Notes on Designing a Minibinder Against a Bacterial Acylphosphatase

The target is an acylphosphatase from Verrucomicrobiota, a member of a family of small enzymes that split acyl phosphates. The sequence used may be one domain of a longer protein.

Target sequence: MSEQKIETEVWFSGLVQGVGFRYETLKVAKGYEVTGFVENLSDGRVHLLAQGDPTETKEFVEAVGERLSDYIRDTQQQSHPCESSLGSFQIRR

The site centers on a target loop containing L15, Q17, G18, V19 and G20, which runs into a helix carrying F21, R22 and Y23. Around it lie N40 and G44 on strands, and S42 and R93 in loops. It therefore offers positive charge at R22 and R93, an aromatic ring at Y23, small greasy side chains at L15 and V19, and glycines with no side chain at all.

The binder is an 85-residue helical minibinder.

Starting sequence: GGEESWPVADRAMYRWVRRRLEELRREAEERGDEYELDIVEDMMSFLEQARSLEEFIERLREAASVGVRIVREFLEEVLEERARQ

Backbone model:
């Protein structure tokens, strides 16, 4: 049976830049078996792309949201089957 | 963005802020402080997006309002330097 990895994208809005959001996300990622990246967008949002086992990825995204909840006003997310895994989890600059 | 997009009266402050952020970035890199580096680079991005000193200061106030010490301390430096100029 194939264990389909999932790719979840999250867009965080709020006071999310200038607060160490990407650093804290990277710290959380070290506790999960996920790959992907976190980056600032020019419109002021933070974009997270996370790949891994569906349960692991869901738990990772939830942990990020809980850790950074004081900064987040709104969250949009979507998931789809992961076609090609990245090699690590990184801050994309 | 950039200095050219700012009112002429604000450009001396733009140059001071840019130099100071470059110093802070270099210092964070030397210490290997990834947390501080992330925040300083965000402030550099705020500077490039802003079209005036007041707009830049407002972005700093927003980040400082949620308790980010590094931003609050830098905002204090900016306000002090503005008063000197």
């Amino acid at each position: 049976m194939s264990e389909q990895k999932i790719e979840t994208e999250v867009w965080f809005s709020g006071l999310v830049q200038g607060v160490g959001f990407r650093y804290e996300t990277l710290k959380v990622a070290k506790g999960y078996e996920v790959t992907g990246f976190v980056e600032n967008l020019s419109d002021g949002r933070v974009h997270l792309l996370a790949q891994g086992d569906p349960t692991e990825t869901k738990e990772f995204v939830e942990a990020v949201g809980e850790r950074l909840s004081d900064y987040i006003r709104d969250t949009q997310q979507q998931s789809h089957p992961c076609e090609s895994s990245l090699g690590s989890f990184q801050i994309r600059r | 963005g950039g200095e050219e997009s700012w009112p002429v009266a604000d450009r001396a402050m733009y140059r001071w802020v840019r130099r100071r952020l470059e110093e802070l970035r270099r210092e964070a890199e030397e210490r290997g402080d990834e947390y501080e580096l992330d925040i300083v680079e965000d402030m550099m991005s705020f500077l490039e997006q802003a079209r005036s000193l007041e707009e830049f200061i407002e972005r700093l106030r927003e980040a400082a309002s949620v308790g980010v010490r590094i931003v609050r301390e830098f905002l204090e430096e900016v306000l002090e330097e503005r008063a000197r100029q």

In the starting model, binder helix 2 supplies most of the contacts: E34 and Y35 lie against Y23, D38 and D42 pair with R22, E41 pairs with R93, and F46 covers Q17 and G18. Helix 3 adds E62, A63 and V66, and V68 follows in a loop. All structures and binding outcomes in these notes are computed; none has been measured.

Each step below applies its substitutions to the parent sequence, meaning the best design so far. The starting sequence is the first parent.

Step 1. The substitutions are D42S on helix 2 and V66A on helix 3. In the parent, D42 forms a salt bridge with target R22, hydrogen-bonds to N40 and to the backbone of G18, and rests on G18. V66 touches L15 and Y71. For the D42S, V66A variant, predicted binding to the target probably improves, and it becomes the parent. S42 keeps hydrogen bonds to R22 and N40, while A66 keeps only Y71. D38 also loses its salt bridge with R93. A likely reason is that small, polar serine still satisfies its polar neighbors without needing a charge.

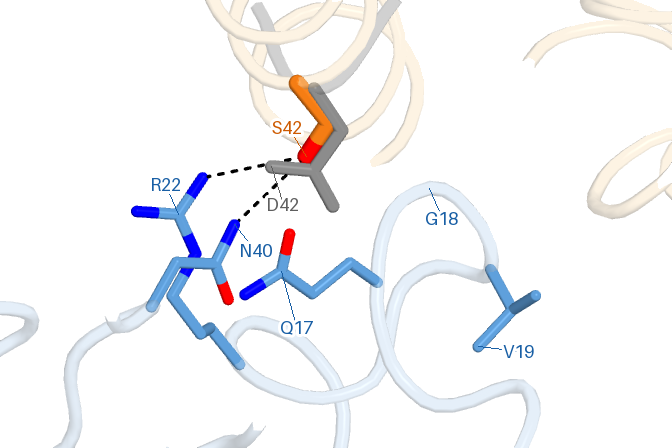
Close-up of D42S with target residues Q17, G18, V19, R22 and N40; the old side chain is gray, the new one orange and the target's residues blue. The close-ups each come from a single predicted structure, whose polar contacts are dashed; the description keeps to bonds found in a majority of the models.

Step 2. The substitutions are D38E and Q49K, both on helix 2. D38 sits against target G20, R22 and Y23 and forms a salt bridge with R22; Q49 only grazes S42. Binding strength for the D38E, Q49K variant is predicted to be far lower than for the parent sequence, which stays in place. The model does not place this variant reliably, so no new contacts can be read. Glutamate keeps the negative charge but is longer, so the space around position 38 may not suit the extra length; the contribution of Q49K cannot be separated.

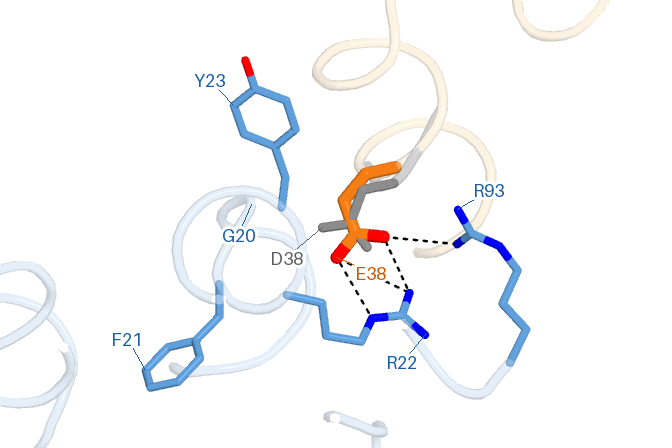
Close-up of D38E with target residues G20, F21, R22, Y23 and R93.

Step 3. The substitutions are E34N and D38Q, again on helix 2. E34 lies against target Y23, and D38 has the contacts described in step 2. When E34N and D38Q are introduced, the complex with the target is predicted to be much weaker, and the parent sequence is kept. Once more the variant has no dependable placement. Both changes remove a negative charge, and the loss at 38 probably matters because D38 is the partner of positively charged R22.

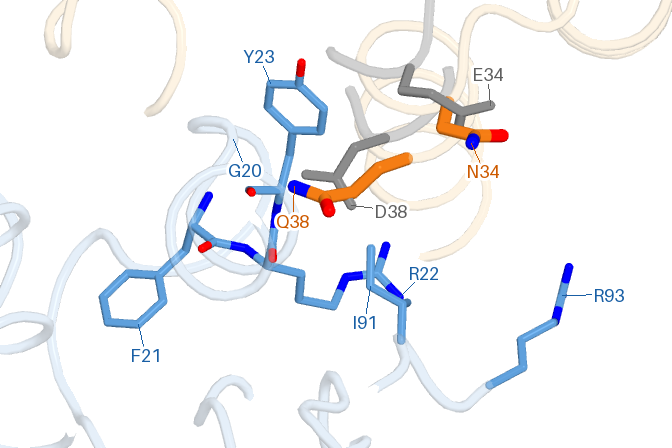
Close-up of D38Q and E34N with target residues G20, F21, R22, Y23, I91 and R93.

Step 4. The substitutions are E34D on helix 2 and V68I in the loop after helix 3. E34 touches target Y23, and V68 touches V19. Summary line: E34D, V68I and predicted binding to the target. Direction: none to speak of. The parent sequence stays. D34 still meets Y23 and I68 still meets V19. Both exchanges preserve chemical character, acid for acid and greasy for greasy, which probably explains the small effect.

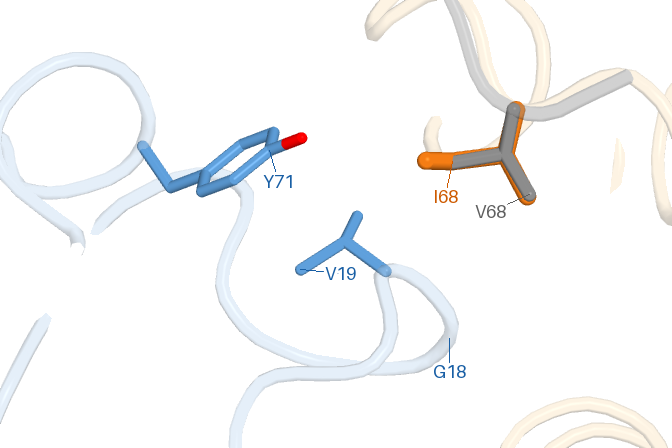
Close-up of V68I with target residues G18, V19 and Y71.

Step 5. The substitutions are Y35R and L47A on helix 2. Y35 lies against target G20 and Y23, while L47 has no lasting contact with the target. For the Y35R, L47A variant, predicted binding to the target probably improves, and it becomes the parent. R35 keeps Y23 but gives up G20, A47 remains without contact, and A66 gains L15. Arginine's long side chain can still cover a tyrosine ring, so the exchange is at least plausible, though the gain cannot be assigned to either change.

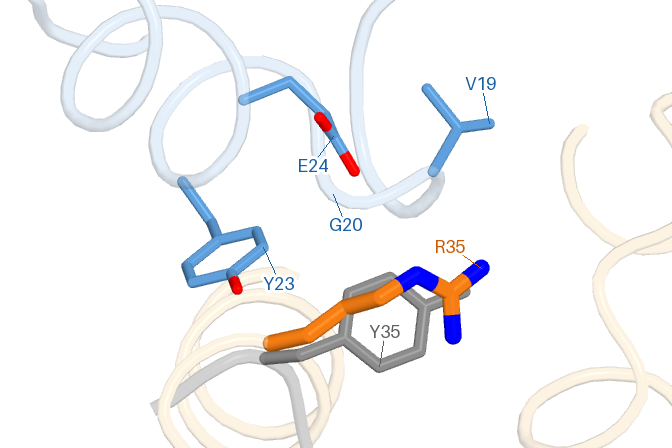
Close-up of Y35R with target residues V19, G20, Y23 and E24.

Step 6. The substitutions are Q49N on helix 2 and A63I on helix 3. Q49 touches target S42, and A63 touches G18. Binding strength for the Q49N, A63I variant is predicted to be far higher than for the parent sequence, and the variant takes its place. I63 now reaches L15 as well as G18, while N49 only brushes S42. D38 gains side-chain hydrogen bonds to the backbone of F21, R22 and Y23, and A66 loses L15 and Y71. The larger greasy side chain at 63 probably helps by covering L15, but the two changes were not tested apart.

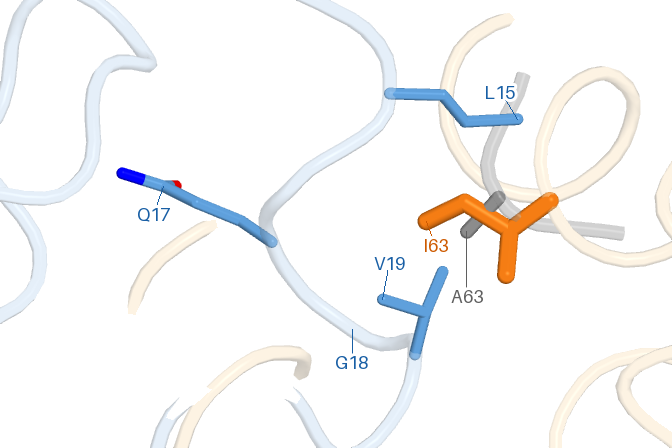
Close-up of A63I with target residues L15, Q17, G18 and V19.

Step 7. The substitutions are D38Y and F46G on helix 2. D38 now combines its salt bridge with target R22, its packing against G20, R22 and Y23, and its hydrogen bonds to the backbone of F21, R22 and Y23; F46 covers Q17 and G18. When D38Y and F46G are introduced, the complex with the target is predicted to be much weaker, so the parent sequence stays. Y38 touches only I91, G46 touches nothing, and E41 no longer packs against R93. Tyrosine cannot supply the negative charge that faced R22, and glycine has no side chain to cover the loop.

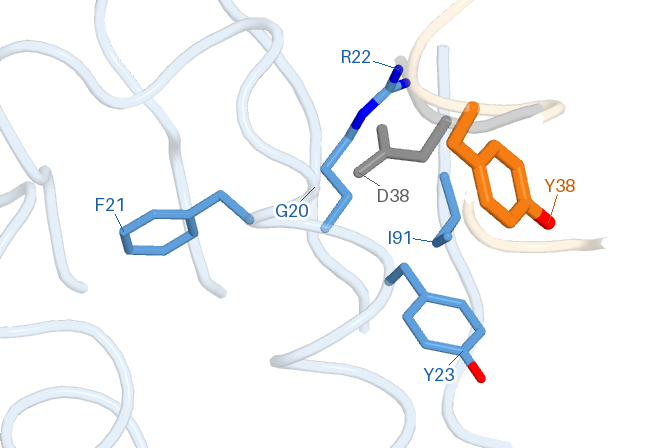
Close-up of D38Y with target residues G20, F21, R22, Y23 and I91.

Step 8. The substitutions are G2S in the loop at the start of the binder and R72Q on helix 4. Neither residue has a steady contact with the target. Summary line: G2S, R72Q and predicted binding to the target. Direction: essentially none. The parent sequence stays. S2 and Q72 also remain clear of the target, which fits the lack of effect.

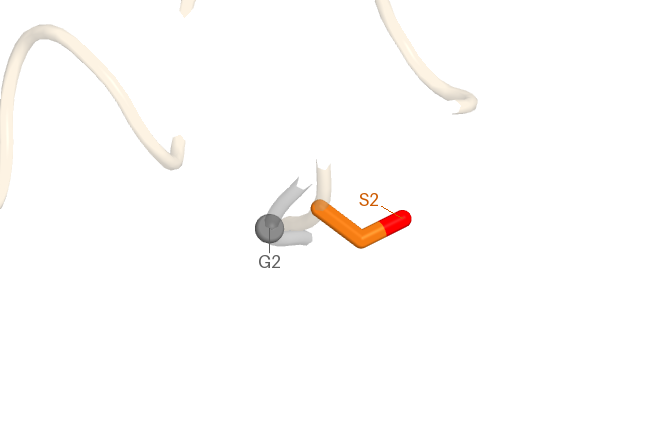
Close-up of G2S, with no target residue close enough to be drawn.

Step 9. The substitutions are R35V and F46L on helix 2. R35 lies against target Y23, and F46 covers Q17 and G18. For the R35V, F46L variant, predicted binding to the target probably deteriorates, and by a wide margin; the parent sequence stays. V35 still meets Y23, but L46 has only a faint contact with Q17. D38 loses G20 and some of its hydrogen bonding, although E62 gains L15. Leucine lacks phenylalanine's flat ring, which may be why it covers the loop less well.

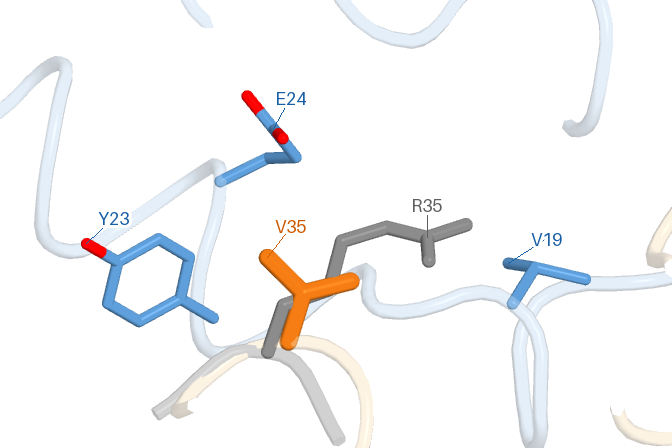
Close-up of R35V with target residues V19, Y23 and E24.

Step 10. The substitutions are E23R on helix 1 and F46W on helix 2. Binder E23 does not touch the target; F46 covers target Q17 and G18. Binding strength for the E23R, F46W variant is predicted to be far lower than for the parent sequence, which is kept. W46 holds Q17 and G18 and even adds a hydrogen bond to Q17, yet D38 loses its hydrogen bonds to the backbone of R22 and Y23 while gaining one to G20. Tryptophan is bulkier than phenylalanine and may disturb its surroundings, though E23R could also contribute.

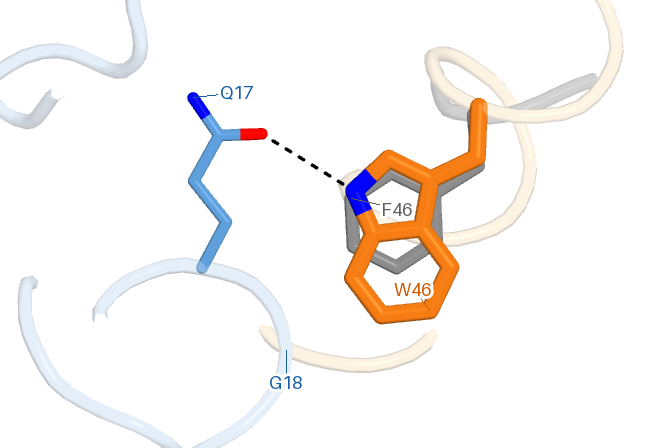
Close-up of F46W with target residues Q17 and G18.

Step 11. The substitutions are S45G on helix 2 and E58R on helix 3. Neither S45 nor E58 has a steady contact with the target. When S45G and E58R are introduced, the complex with the target is predicted to be tighter, and this variant becomes the parent. G45 and R58 also stay off the target; the one new contact is N49 against S42. That is too little to explain the gain.

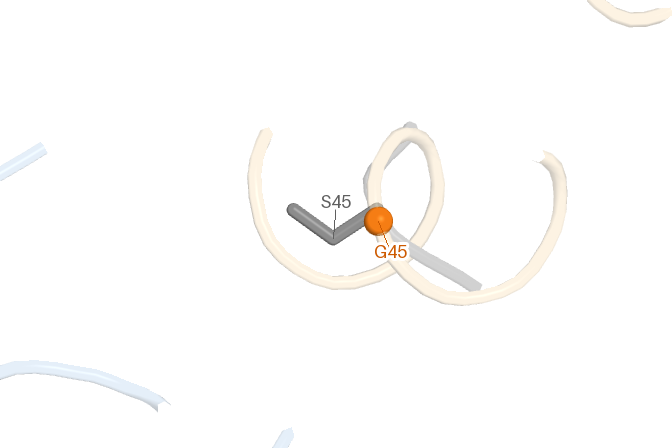
Close-up of S45G, with no target residue close enough to be drawn.

Step 12. The substitutions are R35N on helix 2 and R59H on helix 3. R35 lies against target Y23, and R59 only grazes Q17 and G44. Summary line: R35N, R59H and predicted binding to the target. Direction: downward. The parent sequence stays. N35 still meets Y23, H59 touches nothing steadily, and N49 loses S42. Asparagine is shorter than arginine and uncharged, so it may cover the tyrosine less fully.

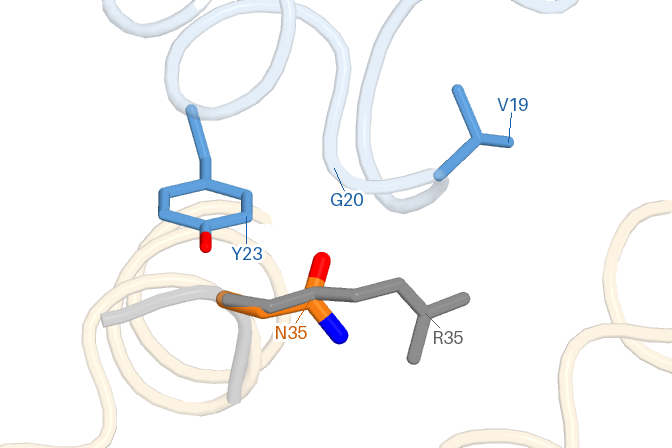
Close-up of R35N with target residues V19, G20 and Y23.

Step 13. The substitutions are E34N and R35I on helix 2, where both old residues lie against target Y23. For the E34N, R35I variant, predicted binding to the target probably deteriorates, and the parent sequence stays. N34 and I35 both keep Y23, and I35 adds E24. D38, however, exchanges its hydrogen bonds to the backbone of F21, R22 and Y23 for one to G20. Isoleucine cannot offer E24 the positive charge that arginine could, a possible but unproven part of the loss.

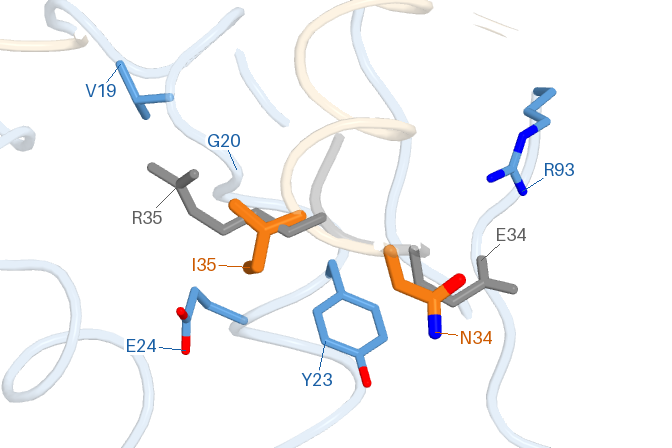
Close-up of R35I and E34N with target residues V19, G20, Y23, E24 and R93.

Step 14. The substitutions are D38F on helix 2 and R59D on helix 3. D38 still has its full set of contacts with target G20, F21, R22 and Y23, and R59 grazes Q17 and G44. Binding strength for the D38F, R59D variant is predicted to be far lower than for the parent sequence, which is kept. The variant has no trustworthy placement. Phenylalanine has neither charge nor polar groups on its side chain, so it cannot replace the pairing with R22.

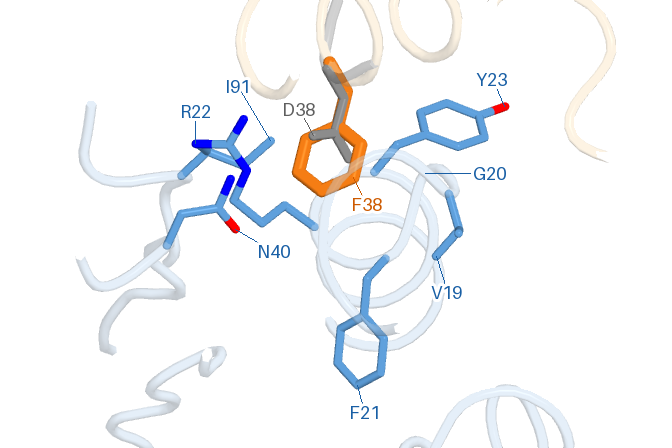
Close-up of D38F, with the variant laid onto the earlier design's pose, and target residues V19, G20, F21, R22, Y23, N40 and I91.

Step 15. The substitutions are R59E on helix 3 and V71T on helix 4. R59 grazes target Q17 and G44, and V71 grazes G18. When R59E and V71T are introduced, the complex with the target is predicted to be weaker, and the parent sequence stays. E59 loses its slight contacts, while T71 still grazes G18. Such faint contacts do not clearly account for the drop.

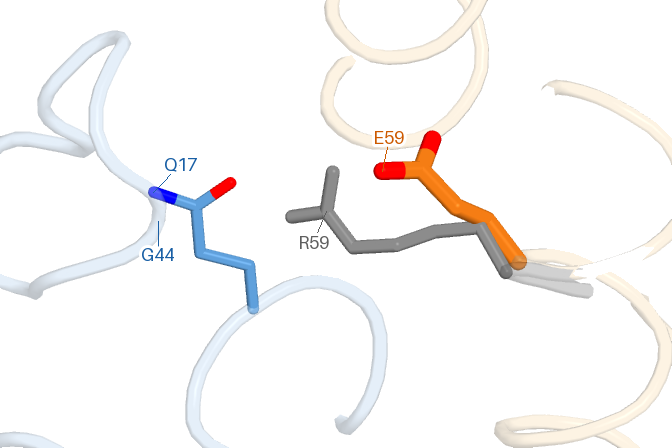
Close-up of R59E with target residues Q17 and G44.

Step 16. The substitutions are E41A on helix 2 and V71L on helix 4. E41 packs against target R93 and forms a salt bridge with it; V71 grazes G18. Summary line: E41A, V71L and predicted binding to the target. Direction: steeply downward. The parent sequence stays. A41 only grazes R22, and L71 still grazes G18. R35 gains a salt bridge with E24, but D38 loses hydrogen bonds and I63 loses L15. Alanine has no charge to pair with R93, the likeliest source of the loss.

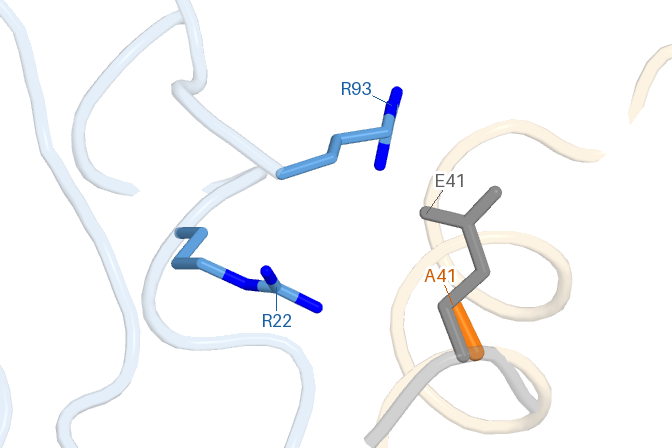
Close-up of E41A with target residues R22 and R93.

Step 17. The substitutions are E30R on helix 1 and V68I in the loop after helix 3. E30 does not touch the target, and V68 rests on target V19. For the E30R, V68I variant, predicted binding to the target probably persists unchanged, and the parent sequence stays. R30 makes no contact and I68 still rests on V19, as a similar greasy side chain might be expected to do.

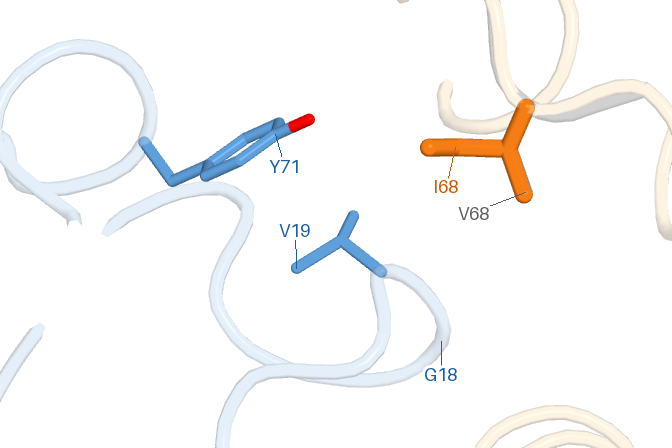
Close-up of V68I with target residues G18, V19 and Y71.

The overall best is the design from step 11, predicted to bind far better than the starting sequence. It carries Y35R, D42S, S45G, L47A, Q49N, E58R, A63I and V66A.

Final sequence: GGEESWPVADRAMYRWVRRRLEELRREAEERGDERELDIVESMMGFAENARSLEEFIRRLREIASAGVRIVREFLEEVLEERARQ

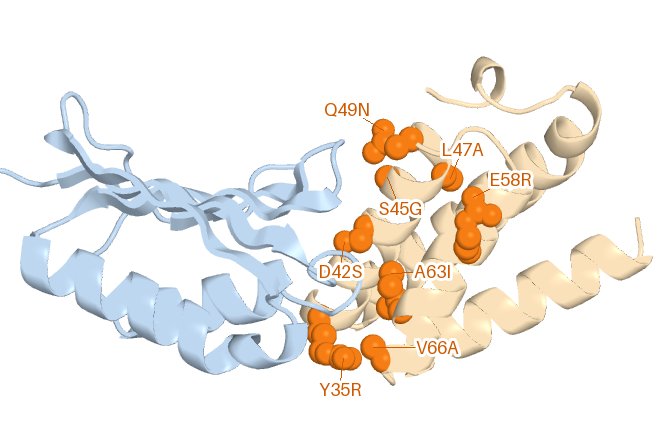
The whole final complex, with the target pale blue, the binder pale orange and the side chains that differ from the start shown as orange spheres.

What this target wants from a binder, as far as the predictions go, is a helix that sets acids against its arginines and a ring against its glycine-rich loop. Position 38 is the clearest case. The predictions favor aspartate facing R22: glutamate, glutamine, tyrosine and phenylalanine all come out far worse, though each arrived with a second substitution. At 41 they favor a negative charge for R93, on the evidence of one paired test of alanine. At 42, small polar serine serves well beside R22 and N40.

Position 46 favors phenylalanine over Q17 and G18; glycine, leucine and tryptophan all accompany large predicted losses, again in pairs. At 63, isoleucine is favored for reaching L15. Position 68 accepts valine or isoleucine against V19. Position 35 favors arginine beside Y23, since valine, asparagine and isoleucine all appear in weaker variants. Position 34 seems to prefer an acid: aspartate is tolerated, while asparagine appears only in losing pairs.

The things to avoid are a longer, neutral or aromatic side chain at 38, loss of the acid at 41, and any resizing of the ring at 46. Changes away from the target can be neutral, as at 2 and 72, or come with a gain, as at 45 and 58, and contacts alone do not say which to expect.